Interviewer: The target is a DUF2958 domain-containing protein from Arthrobacter: MAYPTFPEINRDRRGYPFYGPELSDAPDLYGTEEVPAEEKLVYARYSLGESEWMIFETDKLTGEAFGFVVLNGDTEMAEMGYIDVMALEGAVTPFGSIIERDRNWTPKPFGEVDPRGR

The starting nanobody, numbered sequentially rather than by an antibody scheme, is: QVQLVESGGGSVQAGGSLRLSCAASGNISGYDELGWFRQAPGKEREGVAALLRGSGSTYYADSVKGRFTVSLDNAKNTVYLQMNSLKPEDTALYYCAATRLILGDNLLTIDELTYWGQGTQVTVSA

A model of the two together, with the target as the first chain:
Amino acid sequence: MAYPTFPEINRDRRGYPFYGPELSDAPDLYGTEEVPAEEKLVYARYSLGESEWMIFETDKLTGEAFGFVVLNGDTEMAEMGYIDVMALEGAVTPFGSIIERDRNWTPKPFGEVDPRGR
Amino acid sequence: QVQLVESGGGSVQAGGSLRLSCAASGNISGYDELGWFRQAPGKEREGVAALLRGSGSTYYADSVKGRFTVSLDNAKNTVYLQMNSLKPEDTALYYCAATRLILGDNLLTIDELTYWGQGTQVTVSA
């Protein structure tokens, strides 16, 4: 089953699939538990403004993910955590902006793309 | 907390230009999106122009595309709206707004927090 299994609220507005095909290849939750942080593969990157979400693991049945989160460009508070990807898909700011997926993303090690200045 | 103060509004003839300024009292570098809304009498507030930090992407309402330009001066902590070829339909109270994403009450959700200015009046005569 390709990820995602959930309907997209903002699909027409976005014009492309929010749940990229590479997410179907991501490990299940806890699947990278023994992988050093810098070696975890990032299967997808989402962003709005200076906020971004890099996905390491997904639960294809629930839409829950584990990844690295930076809010508002605040790299000091940035950390790994659980992410509700369905909530990201549905979010709309008062300006009408929506969270976008990097459509040219290919899986790569977190150590190469860590926004904390690697 | 950021406080936003608009200026530059006024009266102008159709076809004229105005530049609105939005000075922030706090550091706007921690906000994801900055921009302008407007509200005409008897109408709902509508988004006019926005700038996404990071990418620098801009958004404009169809009614103002090609006539209005939003920009940001980080050094002056100020957001601008350049309005050209003004029409009577542009008459409204113009608000500056800044939006940041925050964690919701649980770790699985993202909320937003938006700060608004008090507004500056733009009046365009036929």

Designer: Every structure and binding outcome here is a computational prediction, not a measurement.

Interviewer: Does E33Q+R53N in the binder weaken or strengthen binding?

Designer: It weakens predicted binding. In the parent, our best design so far, E33 in CDR1 hydrogen-bonds to target T93 and S97 and rests against F95, while R53 in CDR2 forms a salt bridge with target E50. Both swaps remove a charge, but the variant has no reliable modelled placement, and neither can be blamed alone.

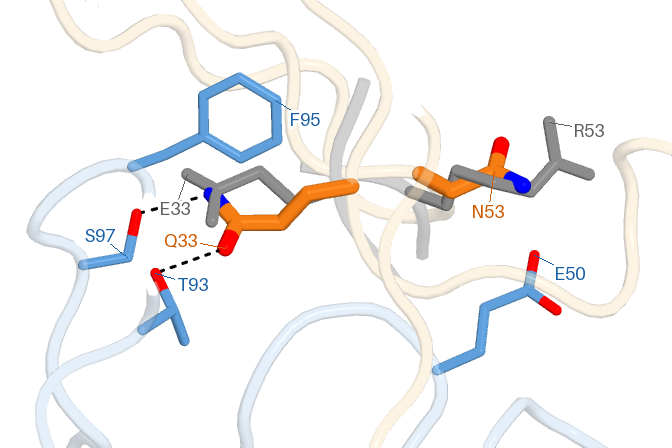
E33Q+R53N, with old side chains in gray, new ones in orange, and target E50, T93, F95 and S97 in blue. Each close-up shows one of several predicted models, with close polar atoms joined by dashes; the discussion ignores those that don't recur across predictions.

Interviewer: What is the expected effect of G35Y?

Designer: It is expected to diminish binding. G35 in CDR1 only grazes target F95. A tyrosine ring may crowd that spot, though the variant docks too uncertainly to show it.

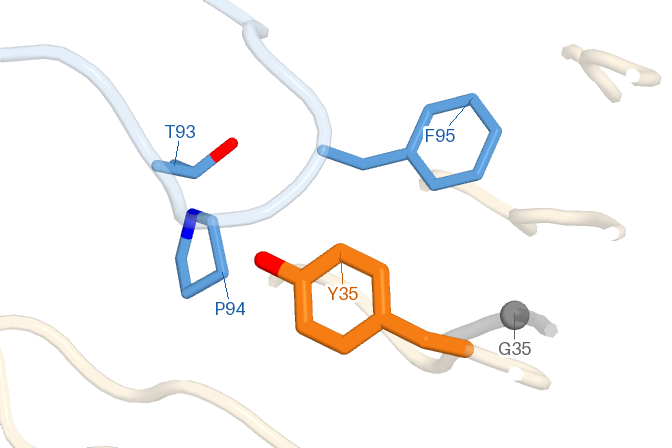
G35Y beside target T93, P94 and F95.

Interviewer: Does G54A+L108V retain, exceed or fall short of the parent's binding?

Designer: It falls short in the prediction. G54 in CDR2 skims target G49 and E50, while L108 in CDR3 lies against target Y82 and shares a backbone hydrogen bond with D84. An added methyl or a shorter, branched side chain could disturb these loops, but without a dependable pose the cause stays open.

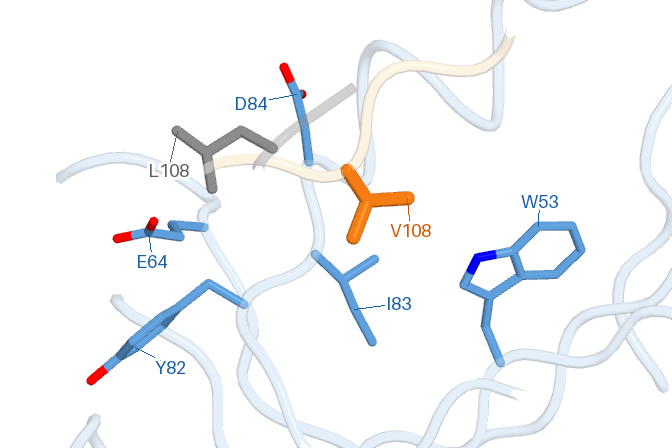
L108V with target W53, E64, Y82 and D84.

Interviewer: Does Y59V reduce how well the binder holds on?

Designer: No, the modelled hold is about the same, and the parent stays. Y59 in CDR2 brushes target F95, and valine brushes F95 and S97, so the ring seems to contribute little.

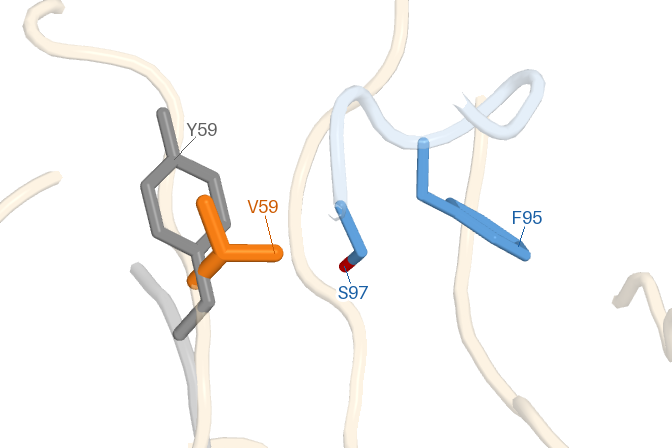
Y59V near target F95 and S97.

Interviewer: Which way does affinity move with Y59M?

Designer: Predicted affinity stays put. Methionine settles against target G96 and S97, but the added contact brings no clear benefit, so tyrosine remains.

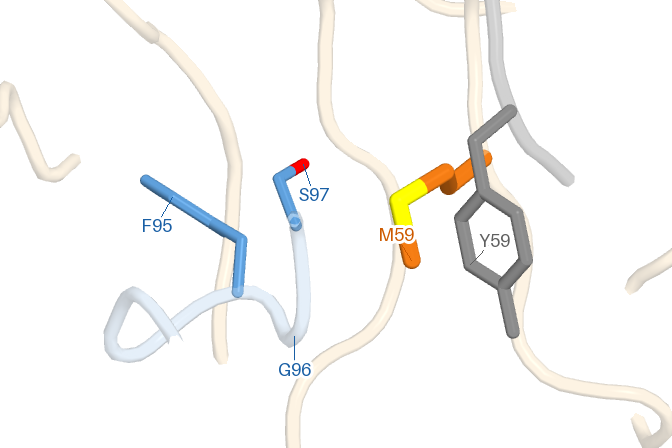
Y59M near target F95, G96 and S97.

Interviewer: Is G35R+L108F a gain-of-affinity change?

Designer: No, it sharply reduces computed affinity, and no trustworthy complex emerges. Arginine brings bulk and charge to a position near target F95, while phenylalanine enlarges the side chain that meets target Y82 in the parent. Either could be responsible.

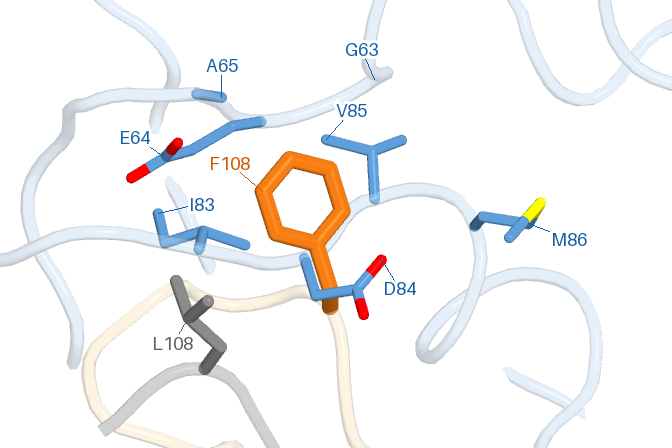
L108F, with the variant laid onto the parent's pose, near target E64, I83, D84 and M86.

Interviewer: Does L107F weaken or strengthen binding?

Designer: It strengthens predicted binding, and this variant becomes the parent. Leucine and phenylalanine at this CDR3 position both make only glancing contact with target Y82, so direct contacts don't explain it. Binder I110 gains contact with target A91, which may reflect a small adjustment of the loop.

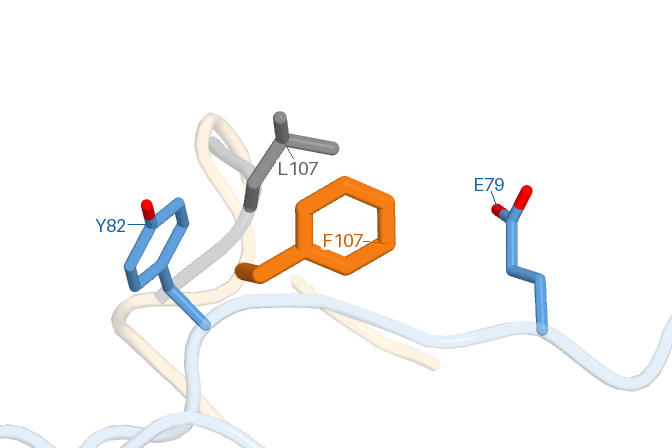
L107F with target E79 and Y82.

Interviewer: What effect should T99I have?

Designer: It is expected to enhance binding, and it is carried forward. T99 in CDR3 sits against target T93, whereas isoleucine meets P94 and F95. A larger, wholly nonpolar side chain plausibly suits those rings better. The backbone bond between binder L108 and target D84, which comes and goes among the models, also returns.

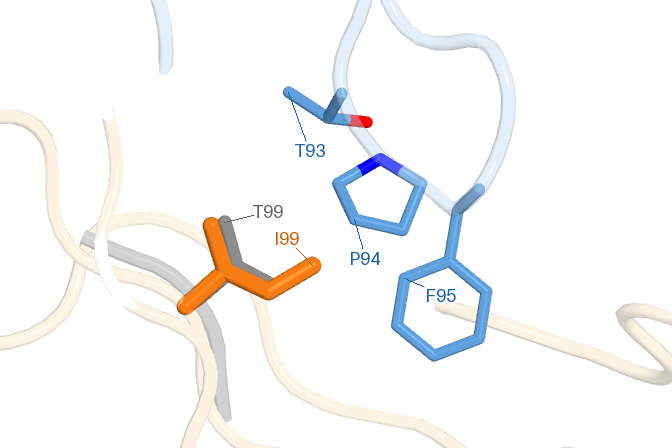
T99I with target T93, P94 and F95.

Interviewer: Does G30N+E112S retain, exceed or fall short of the parent's binding?

Designer: It retains it in the prediction, so the parent is unchanged. Position 30 in CDR1 hardly reaches target N72 with either residue. In CDR3, the short serine gives up most of E112's contact with target P94, and binder L108 loses its backbone bond to target D84, at no evident net cost.

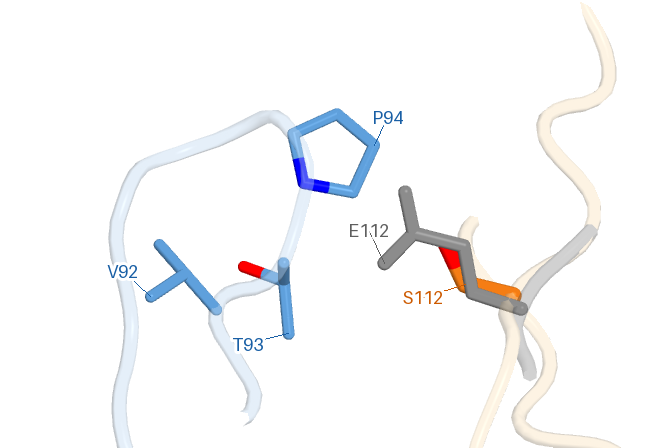
E112S beside target V92, T93 and P94.

Interviewer: Does G30N alone loosen the hold?

Designer: Yes, the modelled hold is reduced. Asparagine only grazes target N72, as glycine does, so the contacts offer no explanation. The loop may need glycine's backbone freedom. Since G30N+E112S holds level, E112S may be offsetting this cost.

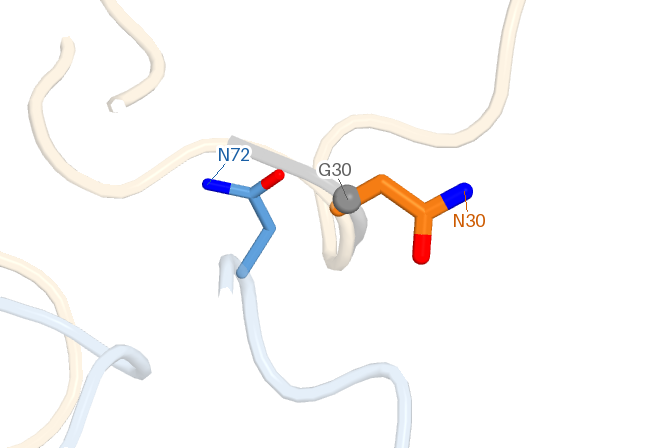
G30N near target N72.

Interviewer: Which direction does affinity take with I99A+E112Y?

Designer: Steeply downward, by prediction. Alanine keeps contact with target F95 but loses P94, while tyrosine spreads over target V92, T93 and P94. Elsewhere, despite some new contacts, binder D32 leaves target L48, binder I110 leaves target W53, and the backbone bond to target D84 goes. The tyrosine doesn't rescue the variant, but I can't divide the damage between the swaps.

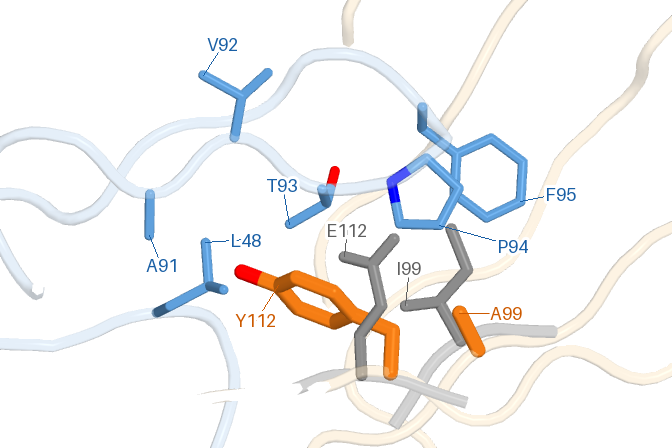
I99A+E112Y with target V92, T93, P94 and F95.

Interviewer: Is G35E a gain-of-affinity swap?

Designer: No, it reduces computed affinity. Unlike glycine, glutamate hydrogen-bonds to target T93 and the F95 backbone, and presses against F95. But binder E33 and A97 lose their own packing with that residue, and binder D32 loses target L48. The new bonds seem to come at the expense of the existing fit, and burying a charge may cost something too.

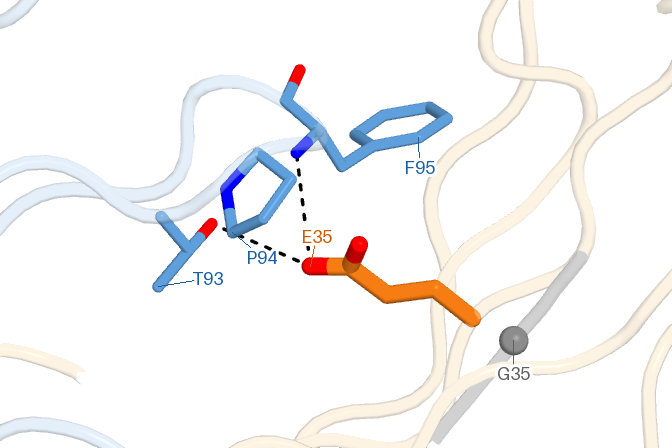
G35E beside target T93, P94 and F95.

Interviewer: Does G30L weaken or strengthen binding?

Designer: It weakens it in the model. Contact with target N72 stays marginal and explains nothing. With both a polar and a nonpolar replacement doing worse alone, I infer that glycine matters for the loop's shape.

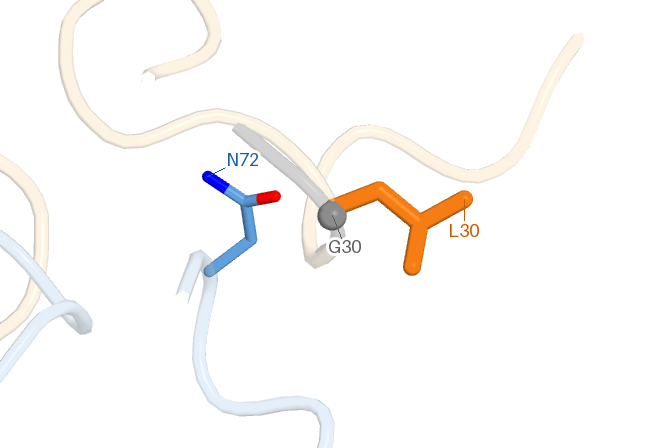
G30L near target N72.

Interviewer: What is the expected effect of Y59L+L101P?

Designer: It is expected to diminish binding greatly. L101 in CDR3 nestles against target L48 and W53, and its backbone hydrogen-bonds to N72. Proline, rigid and lacking a backbone NH, loses all that and just skims target S51, L71 and N72. Binder L108 also lets go of target Y82 and D84, while the new L59 meets target G96. Other swaps at 59 are neutral, so proline is the likelier cause, though it isn't tested alone.

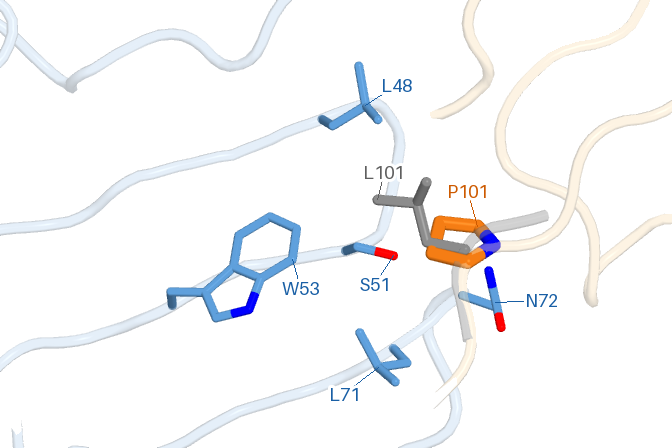
L101P among target L48, S51, W53, L71 and N72.

Interviewer: Does E33L retain, exceed or fall short of the parent's binding?

Designer: It falls far short in the prediction, with no convincing docked structure. Leucine's side chain cannot make glutamate's hydrogen bonds to target T93 and S97. That suggests those hydroxyls need a polar partner, even with hydrophobic F95 next door.

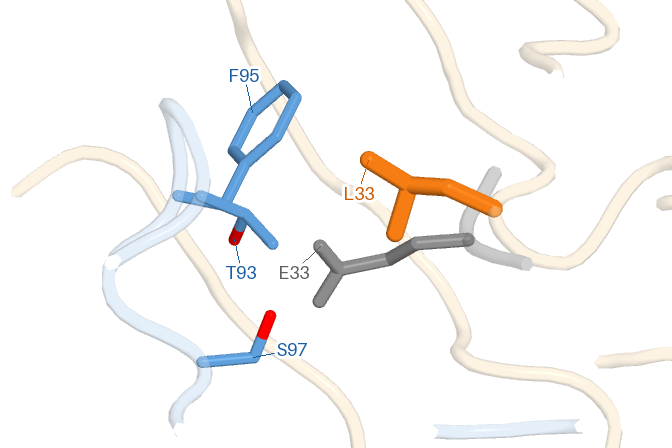
E33L with target T93, F95 and S97.

Interviewer: Does R53K+E112S reduce the binder's hold?

Designer: No, the modelled hold becomes firmer, and both swaps join the parent. Lysine stays against target E50 without arginine's salt bridge, serine largely withdraws from target P94, and binder I110 regains target A91. The thinner contacts at the swapped sites don't explain the gain. E112S also appears helpful alongside G30N, but neither swap here is tested alone.

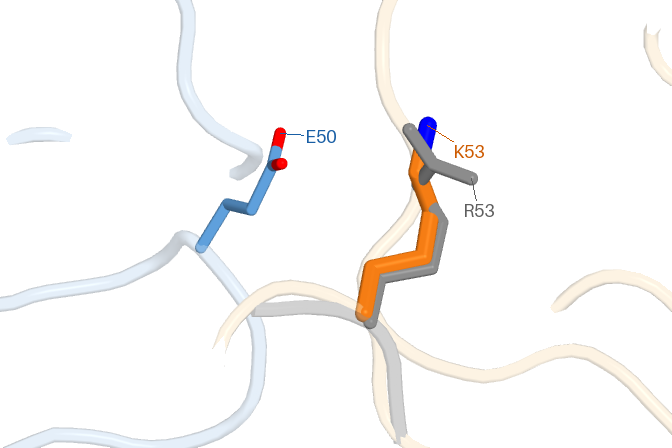
R53K beside target E50.

Interviewer: Which way does affinity move with L108R?

Designer: Upward, by prediction, and the swap is kept. Leucine's contact with target Y82 gives way to a salt bridge between arginine and target E64. The long, positive side chain reaches an acid that leucine cannot pair with. That seems to outweigh the packing lost by binder D32 against target L48 and N72, and by binder T109 against target A87.

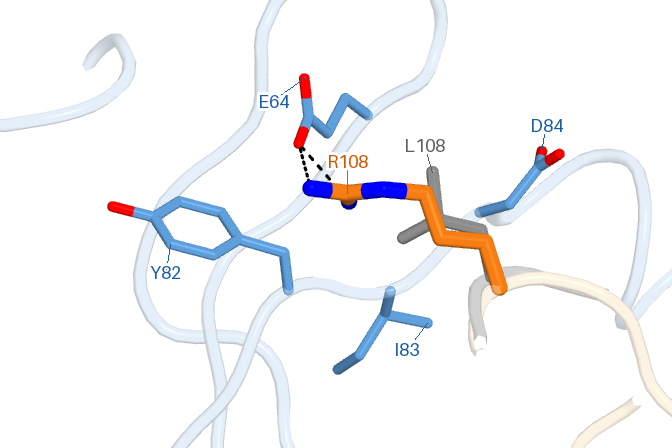
L108R with target E64, Y82, I83 and D84.

Interviewer: Which design is best overall?

Designer: The one carrying R53K+T99I+L107F+L108R+E112S. It has a confidently modelled interface and is predicted to bind far better than the start: QVQLVESGGGSVQAGGSLRLSCAASGNISGYDELGWFRQAPGKEREGVAALLKGSGSTYYADSVKGRFTVSLDNAKNTVYLQMNSLKPEDTALYYCAAIRLILGDNFRTIDSLTYWGQGTQVTVSA

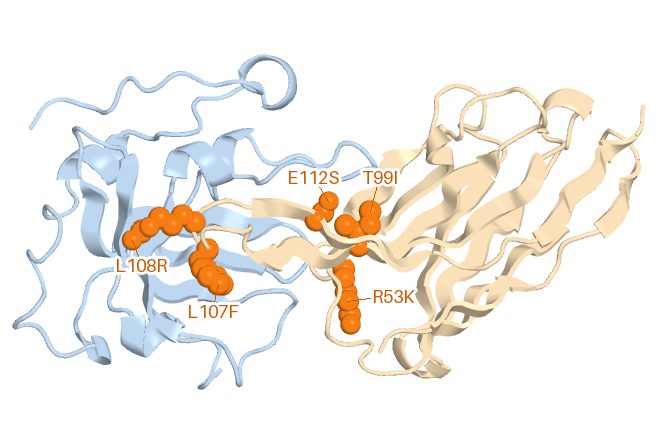
The whole final complex, with the target pale blue, the binder pale orange and side chains that differ from the start as orange spheres.

Interviewer: What does this target want from a binder?

Designer: The predictions favor nonpolar side chains around the target's P94 and F95 loop, supplied by binder F37, A50, A97 and I99, with E33 hydrogen-bonding to the flanking target T93 and S97. They also favor hydrophobic CDR3 residues elsewhere: L101 on target L48 and W53, L103 on target L71, and I110 on target A87, L88 and A91.

Polar contacts complete the modelled fit. Binder D32 bonds to target S51, N72 and the E50 backbone, while binder R100 and the L101 backbone also engage N72. Arginine at 108 pairs with target E64, and a long basic residue at 53 lies against target E50. Phenylalanine is favored at binder 107, as is serine at 112 together with K53, though the reasons are unclear. Position 59 tolerates valine or methionine.

The predictions argue against replacing the binder's glycines at 30 and 35, putting leucine at 33 and, less certainly, putting proline at 101. They also disfavor shrinking 99 while enlarging 112. New contacts appear worthwhile only when the main ones around them survive.